Target, a terminase small subunit (possibly a single domain of it): MTNDEKAKGKKKRISEYNKIFKDISTEKKKLIKKAIEQAVHMEFQLDELQIALEKVGFVEEYQNGNNQYGRKESTESKAYNQLMKNYTAVVKILLAELPRTTSVDEDDEFKEFLMNRVNNR

Starting design, a 79-residue minibinder: SDDDDLELAVRLMAYGMKLMIEGVDKFEDDPELRKAFQELMSLMKGVSKMMADDDEPTEEDLDKIIDVGEYIIEAIKKK

The predicted pose of the binder on its target:
């Protein structure tokens, strides 16, 4: 993906997040603006790192024998795991400001809706 | 119609976000849970795209999110 394509994709993701939060107060929108930008940035980093993980695990390197790169799954897997933890910390900020996340009754109702669909399979 | 679509999308996003938050500490020791997280993230991005395109989630989209969510919930409980 080129830098130009990434910039366009990030703008689209930011717009999608802003649409989800369109009905919260202007003060709350200011509060989460950086969190949205961080979340989108990390999503793209996670996607790139996942692609790298798939390539490294299956391809490359003929450095066989005992030449095992530190960049093997031990390194990239650790980076991915840490990035995922950082991402979910930002996601927690976003979840706290979703229009419906402060209502426990709505959350339980939605879980029940989802479970009913599974049971009716 | 547009408000109903946004409400469903917000609820799906909240559900997915909660699953990620609850499971992230179990994820790095479980390759199958990592795969489930990756699938969940892809599904959540798809929901966001449907909103931007004025599309609605299909029953198939909901079924996929339910299936991956149940797997994650059970994996978290076993740990």
């Amino acid at each position: 993906m080129t830098n130009d394509e990434k910039a366009k994709g990030k703008k689209k993701r930011i717009s999608e997040y802003n649409k989800i939060f369109k009905d919260i107060s202007t003060e709350k929108k200011k509060l989460i603006k950086k969190a949205i930008e961080q979340a989108v940035h990390m999503e793209f980093q996670l996607d790139e790192l996942q692609i790298a993980l798939e390539k490294v695990g299956f391809v490359e390197e003929y450095q066989n024998g005992n030449n095992q790169y530190g960049r093997k799954e031990s390194t990239e897997s650790k980076a991915y795991n840490q990035l995922m933890k950082n991402y979910t910390a930002v996601v927690k900020i976003l979840l706290a400001e979703l229009p419906r996340t402060t209502s426990v009754d709505e959350d339980d109702e939605f879980k029940e809706f989802l479970m009913n669909r599974v049971n009716n399979r | 119609s547009d408000d109903d679509d946004l409400e469903l999308a917000v609820r799906l996003m909240a559900y997915g976000m909660k699953l990620m938050i609850e499971g992230v500490d179990k994820f790095e020791d479980d390759p199958e849970l990592r795969k489930a997280f990756q699938e969940l993230m892809s599904l959540m991005k798809g929901v966001s795209k449907m909103m931007a395109d004025d599309d609605e989630p299909t029953e198939e989209d909901l079924d996929k999110i339910i299936d991956v969510g149940e797997y994650i919930i059970e994996a978290i409980k076993k740990k």

The site is largely helical. Binder helix 1 lies against the target's hydrophobic V91, L95 and F110, helix 2 runs from target Y80 toward R13, and helix 3 meets target L114, R117 and R121. All structures and binding effects described here are computed predictions, not measurements.

## Variant 1: L6I

Binder L6, in helix 1, packs against target K22. With isoleucine there, predicted affinity is essentially unchanged, and the starting design remains the current lead. I6 only grazes K22, so that contact probably contributes little.

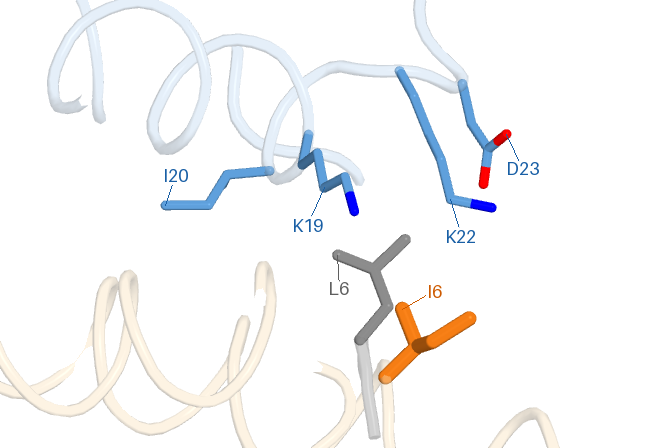
L6I near target I20 and K22, with the old side chain gray, the new one orange and target residues blue. Each close-up shows one of several predicted models, with close polar atoms joined by dashes; the text counts only contacts that most of the models share.

## Variant 2: E28I

Binder E28, in a loop, rests on target N81 and forms a salt bridge with K85. The variant is expected to be a weaker binder. I28 touches both residues but cannot pair with a charge, and a purely hydrocarbon side chain may suit this polar patch poorly.

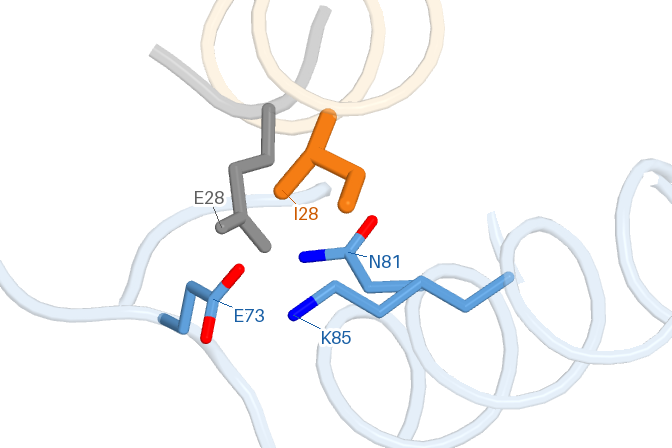
E28I beside target N81 and K85.

## Variant 3: R11L+E28D+A52G

Binder R11 hydrogen-bonds to the backbone of target E106, pairs with E109 and lies on F110. Binder E28 pairs with target K85, and binder A52 touches target E16. Predicted affinity decreases. D28 keeps its salt bridge, but L11 trades polar bonds for packing on target F110 and F113, and G52 leaves E16. Either loss could be responsible, as could glycine's tendency to loosen a helix.

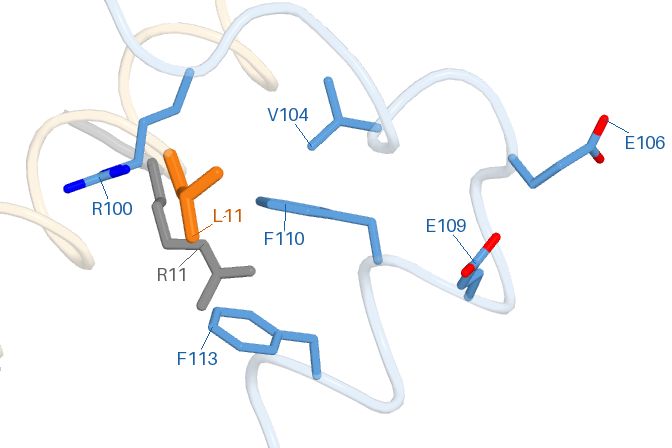
R11L near target E106, E109, F110 and F113.

## Variant 4: R34S

Binder R34, in helix 2, hydrogen-bonds to target S77 and N81 while lying against Y80. The serine variant is inferior by the score. S34 touches target F58 instead, apparently too short to replace arginine's bonds and packing.

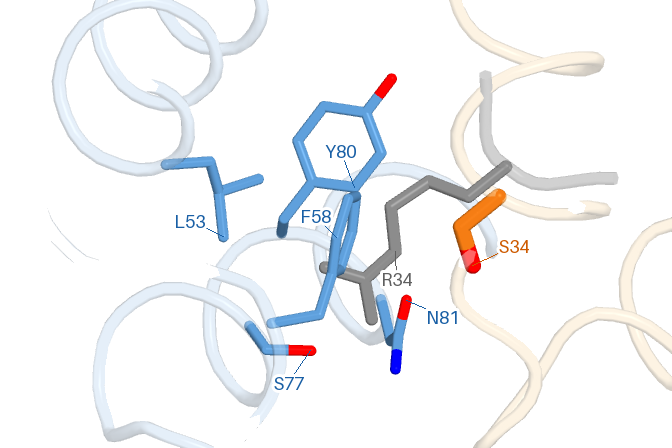
R34S among target F58, S77, Y80 and N81.

## Variant 5: R34D

The same binder arginine, with its contacts to target S77, Y80 and N81, now becomes aspartate. Predicted affinity decreases sharply, and no reliable binding pose emerges. Aspartate, like serine, lacks reach, and its negative charge may add a further penalty.

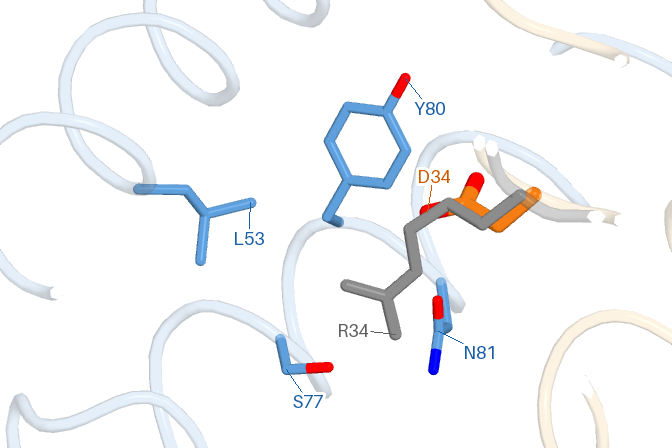
R34D laid onto the earlier design's pose, near target S77, Y80 and N81.

## Variant 6: A14I

Binder A14, in helix 1, lightly brushes target L95 and L98. The swap leaves the score about level, and the current lead stands. I14 packs against both leucines, so there seems to be room for a larger hydrophobic group, though no evident reward.

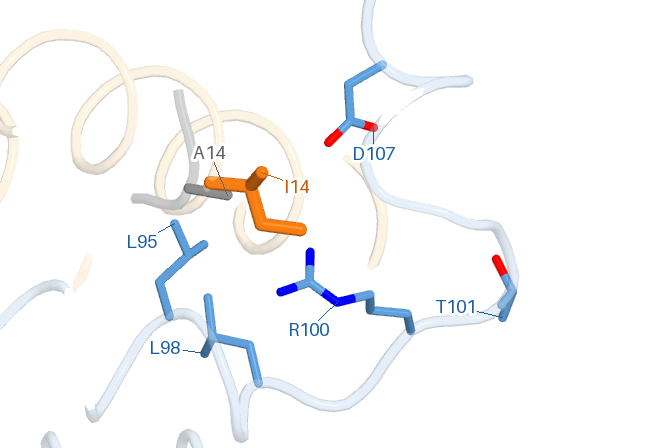
A14I beside target L95 and L98.

## Variant 7: M13L

Binder M13 sits against target I20. The leucine variant is expected to bind about as well as the current lead and is not kept. L13 preserves the contact, suggesting that either hydrophobic side chain serves.

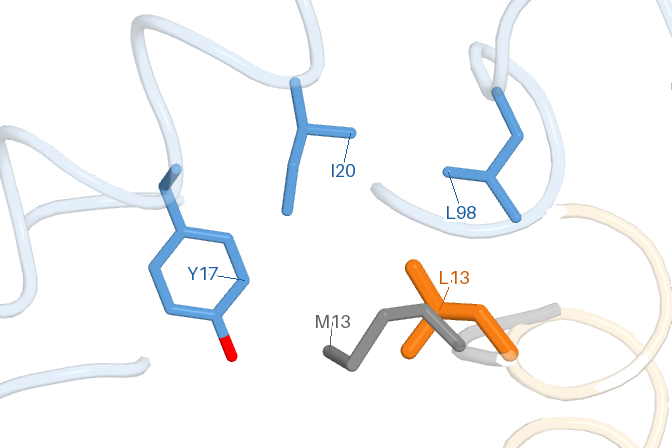
M13L near target Y17, I20 and L98.

## Variant 8: L12I+Y15E+A52D

Binder L12 and Y15 both cover target F110, with Y15 also reaching L114, while binder A52 touches target E16. A much weaker binder is expected, and the complex cannot be placed with confidence. Y15E puts a charge where a ring met hydrophobic surface, and A52D brings an acid toward an acid. Both are plausible causes, but neither is tested alone.

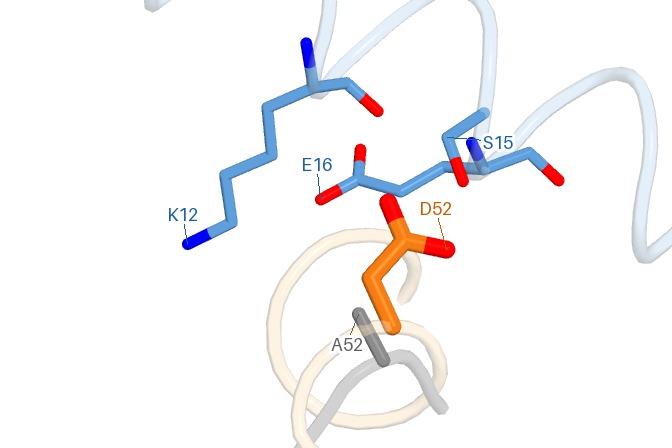
A52D laid onto the earlier design's pose, near target K12, S15 and E16.

## Variant 9: A14E+K45Q+D53H

Binder A14 grazes target L95 and L98. Binder K45 lies along target R13 and E43 and pairs with D47, whereas binder D53 has no lasting contact. Predicted affinity decreases steeply. E14 presses a charged side chain against target L98, Q45 loses the salt bridge, and H53 scarcely reaches the target. The first two changes are the likelier causes.

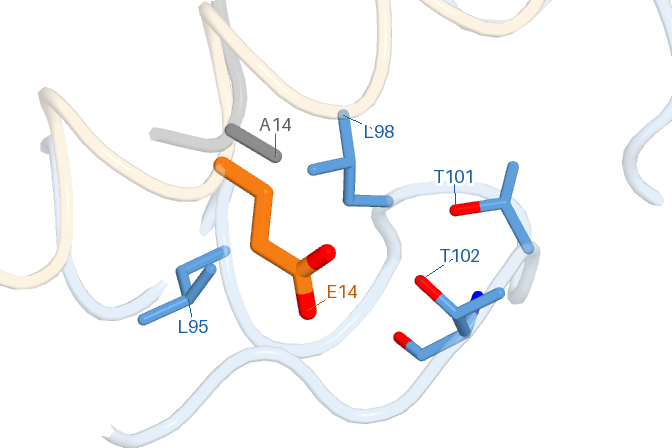
A14E near target L95, L98, T101 and T102.

## Variant 10: V10S

Binder V10, in helix 1, makes only glancing contact with target I20, L98 and P99. Predicted affinity increases, and this variant becomes the current lead. S10 hydrogen-bonds to the backbone of target P99, and binder M13 now packs on target L98. The small hydroxyl probably helps by satisfying a loop backbone group that valine cannot bond to.

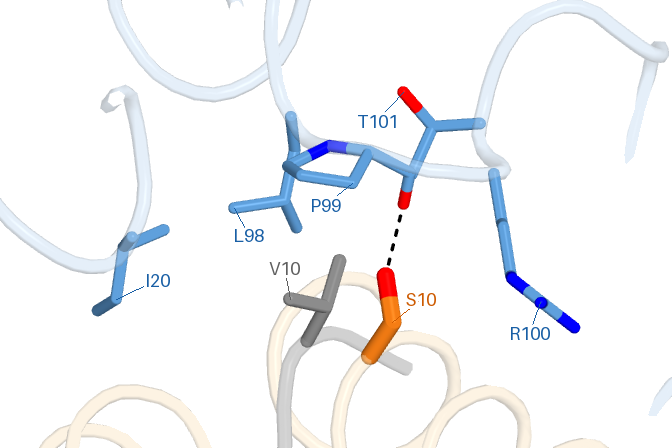
V10S beside target L98, P99 and R100.

## Variant 11: G46T

Binder G46, in helix 2, has no persistent contact with the target. The threonine variant is comparable by the score and is set aside. T46 also stays clear of the target, which likely explains the indifference.

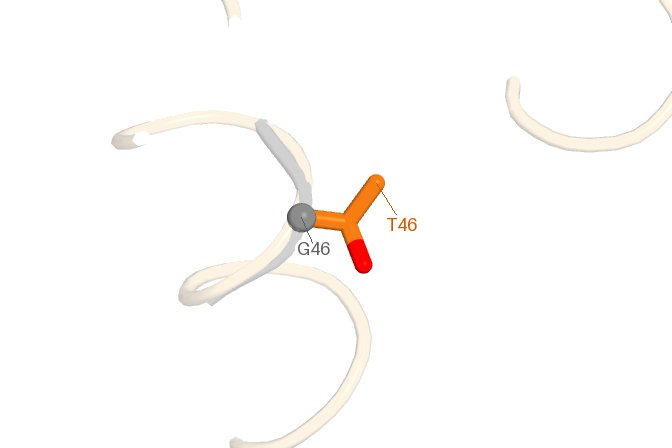
G46T, with no target residue near enough to draw.

## Variant 12: P31T+I66A+E70K

Binder P31 touches target F58. In binder helix 3, I66 packs on target L114 and E70 just reaches target K111. The combination is superior by the score and becomes the current lead, retaining V10S. T31 and A66 keep their predecessors' partners, while K70 lies along target M115 and V118 and hydrogen-bonds to N119. Lysine's hydrocarbon stem and polar tip suit that mixed surface and may explain the gain, although the three swaps share the credit.

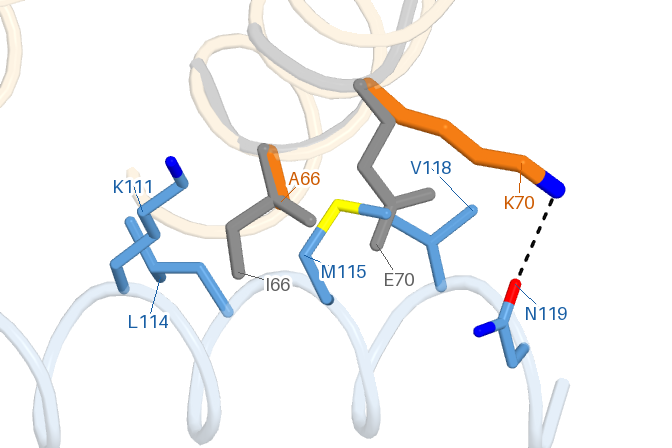
E70K and I66A near target L114, M115, V118 and N119.

## Variant 13: E28P+K45L+S48A

In the current lead, binder E28 only skims target N81. Binder K45 pairs with target D47 and lies against R13, to which binder S48 hydrogen-bonds. This variant is markedly inferior by the score, and the pose shifts. P28 makes little contact, L45 packs on target R13, E16 and Y17, and A48 on target I20. Losing two polar links probably outweighs the new packing, though proline may also distort the binder's loop.

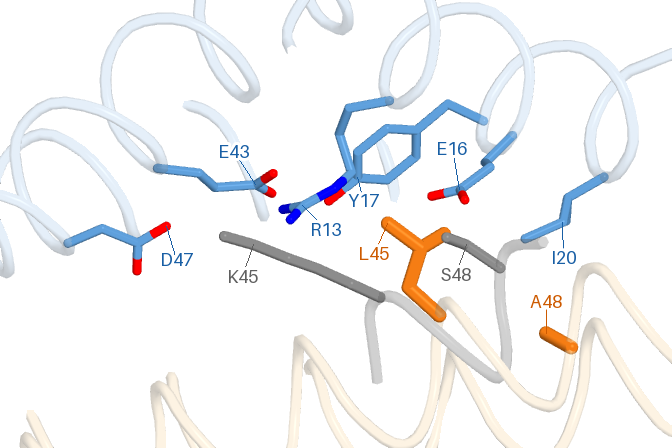
K45L and S48A near target R13, E16, Y17, I20 and D47.

## Variant 14: L8I+K18R+E28Y

Binder L8 packs on target F110. Binder K18 lies on target L95 and pairs with D107, close to the like-charged R100, while binder E28 skims target N81. Predicted affinity holds roughly steady, so the current lead is retained. I8 and R18 make only faint contacts, but Y28 packs on target N81 and K85 and hydrogen-bonds to the latter. Gains and losses may cancel.

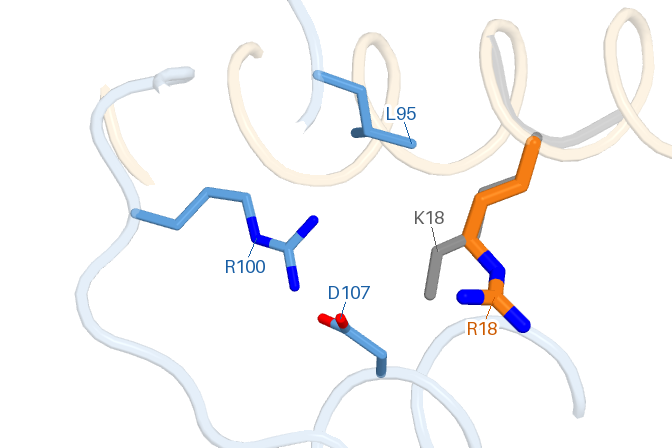
K18R near target L95, R100 and D107.

## Variant 15: E7V+D29G+E59H

Binder E7 hydrogen-bonds to target T101, binder D29 sits near the like-charged target E73, and binder E59 pairs with target R117. Neither a stronger nor a weaker binder is expected, and the swaps are dropped. V7 and G29 have no lasting contacts, while H59 hydrogen-bonds to R117. That bond, with relief of the repulsion, may offset the lost interactions.

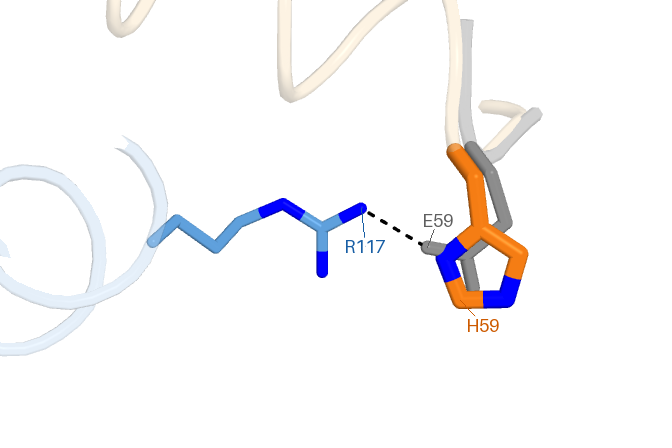
E59H beside target R117.

## Variant 16: K35M

Binder K35, in helix 2, makes no steady contact with the target. Predicted affinity barely moves, and the current lead stays. M35 is equally uninvolved, so the interface probably depends little on this position.

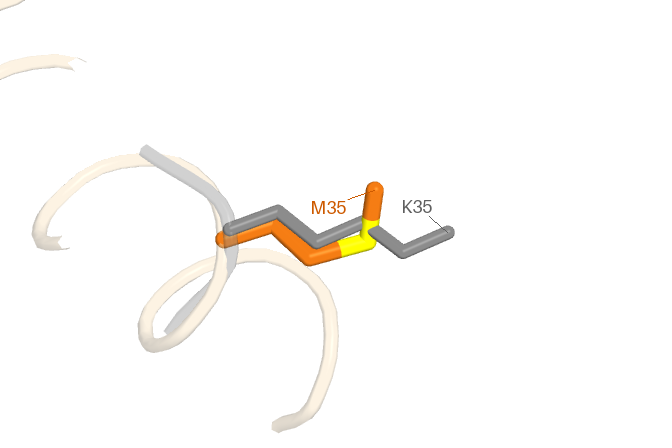
K35M, with no target residue within drawing range.

## The resulting design

The best design is variant 12, carrying V10S+P31T+I66A+E70K. It is far superior to the start by the score, and its interface is predicted with confidence.

Final sequence: SDDDDLELASRLMAYGMKLMIEGVDKFEDDTELRKAFQELMSLMKGVSKMMADDDEPTEEDLDKIADVGKYIIEAIKKK

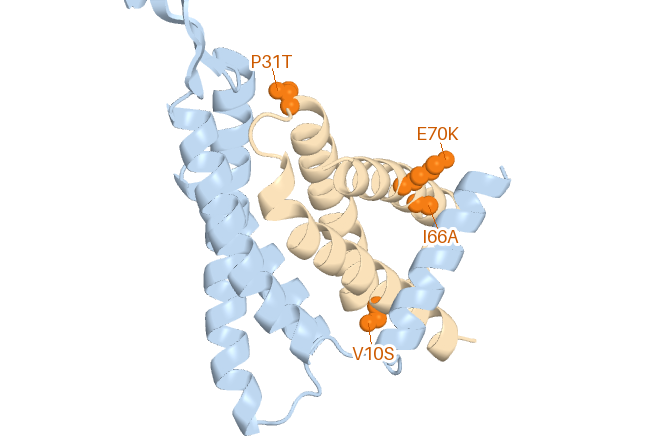
The whole final complex, with the target pale blue, the binder pale orange and side chains that differ from the start as orange spheres.

## What the target wants

The predictions favor a hydrophobic center bordered by well-placed polar groups. Binder M17, I21, V24, F27 and M41 cover the target surface from Y80 to L95, although none is varied here. Binder L12 and Y15 cover target F110 and L114.

Around that center, the clearest preferences are for a small hydrogen-bonding side chain at binder position 10, facing the target's P99 backbone, and for arginine at binder position 34, against target S77 and Y80. Evidence from combined swaps also favors binder K45 and S48 opposite target D47 and R13, and binder K70, together with T31 and A66, reaching target N119. Acids on binder helix 3 complement target R117 and R121.

The models argue against short side chains at binder position 34, especially aspartate, and against isoleucine at 28. More tentatively, they disfavor acids at binder positions 14, 15 and 52, and hydrophobic replacements for the polar pair at 45 and 48. The hydrophobic swaps at binder positions 6, 13 and 14, and the swaps away from the interface at 35 and 46, bring no predicted gain.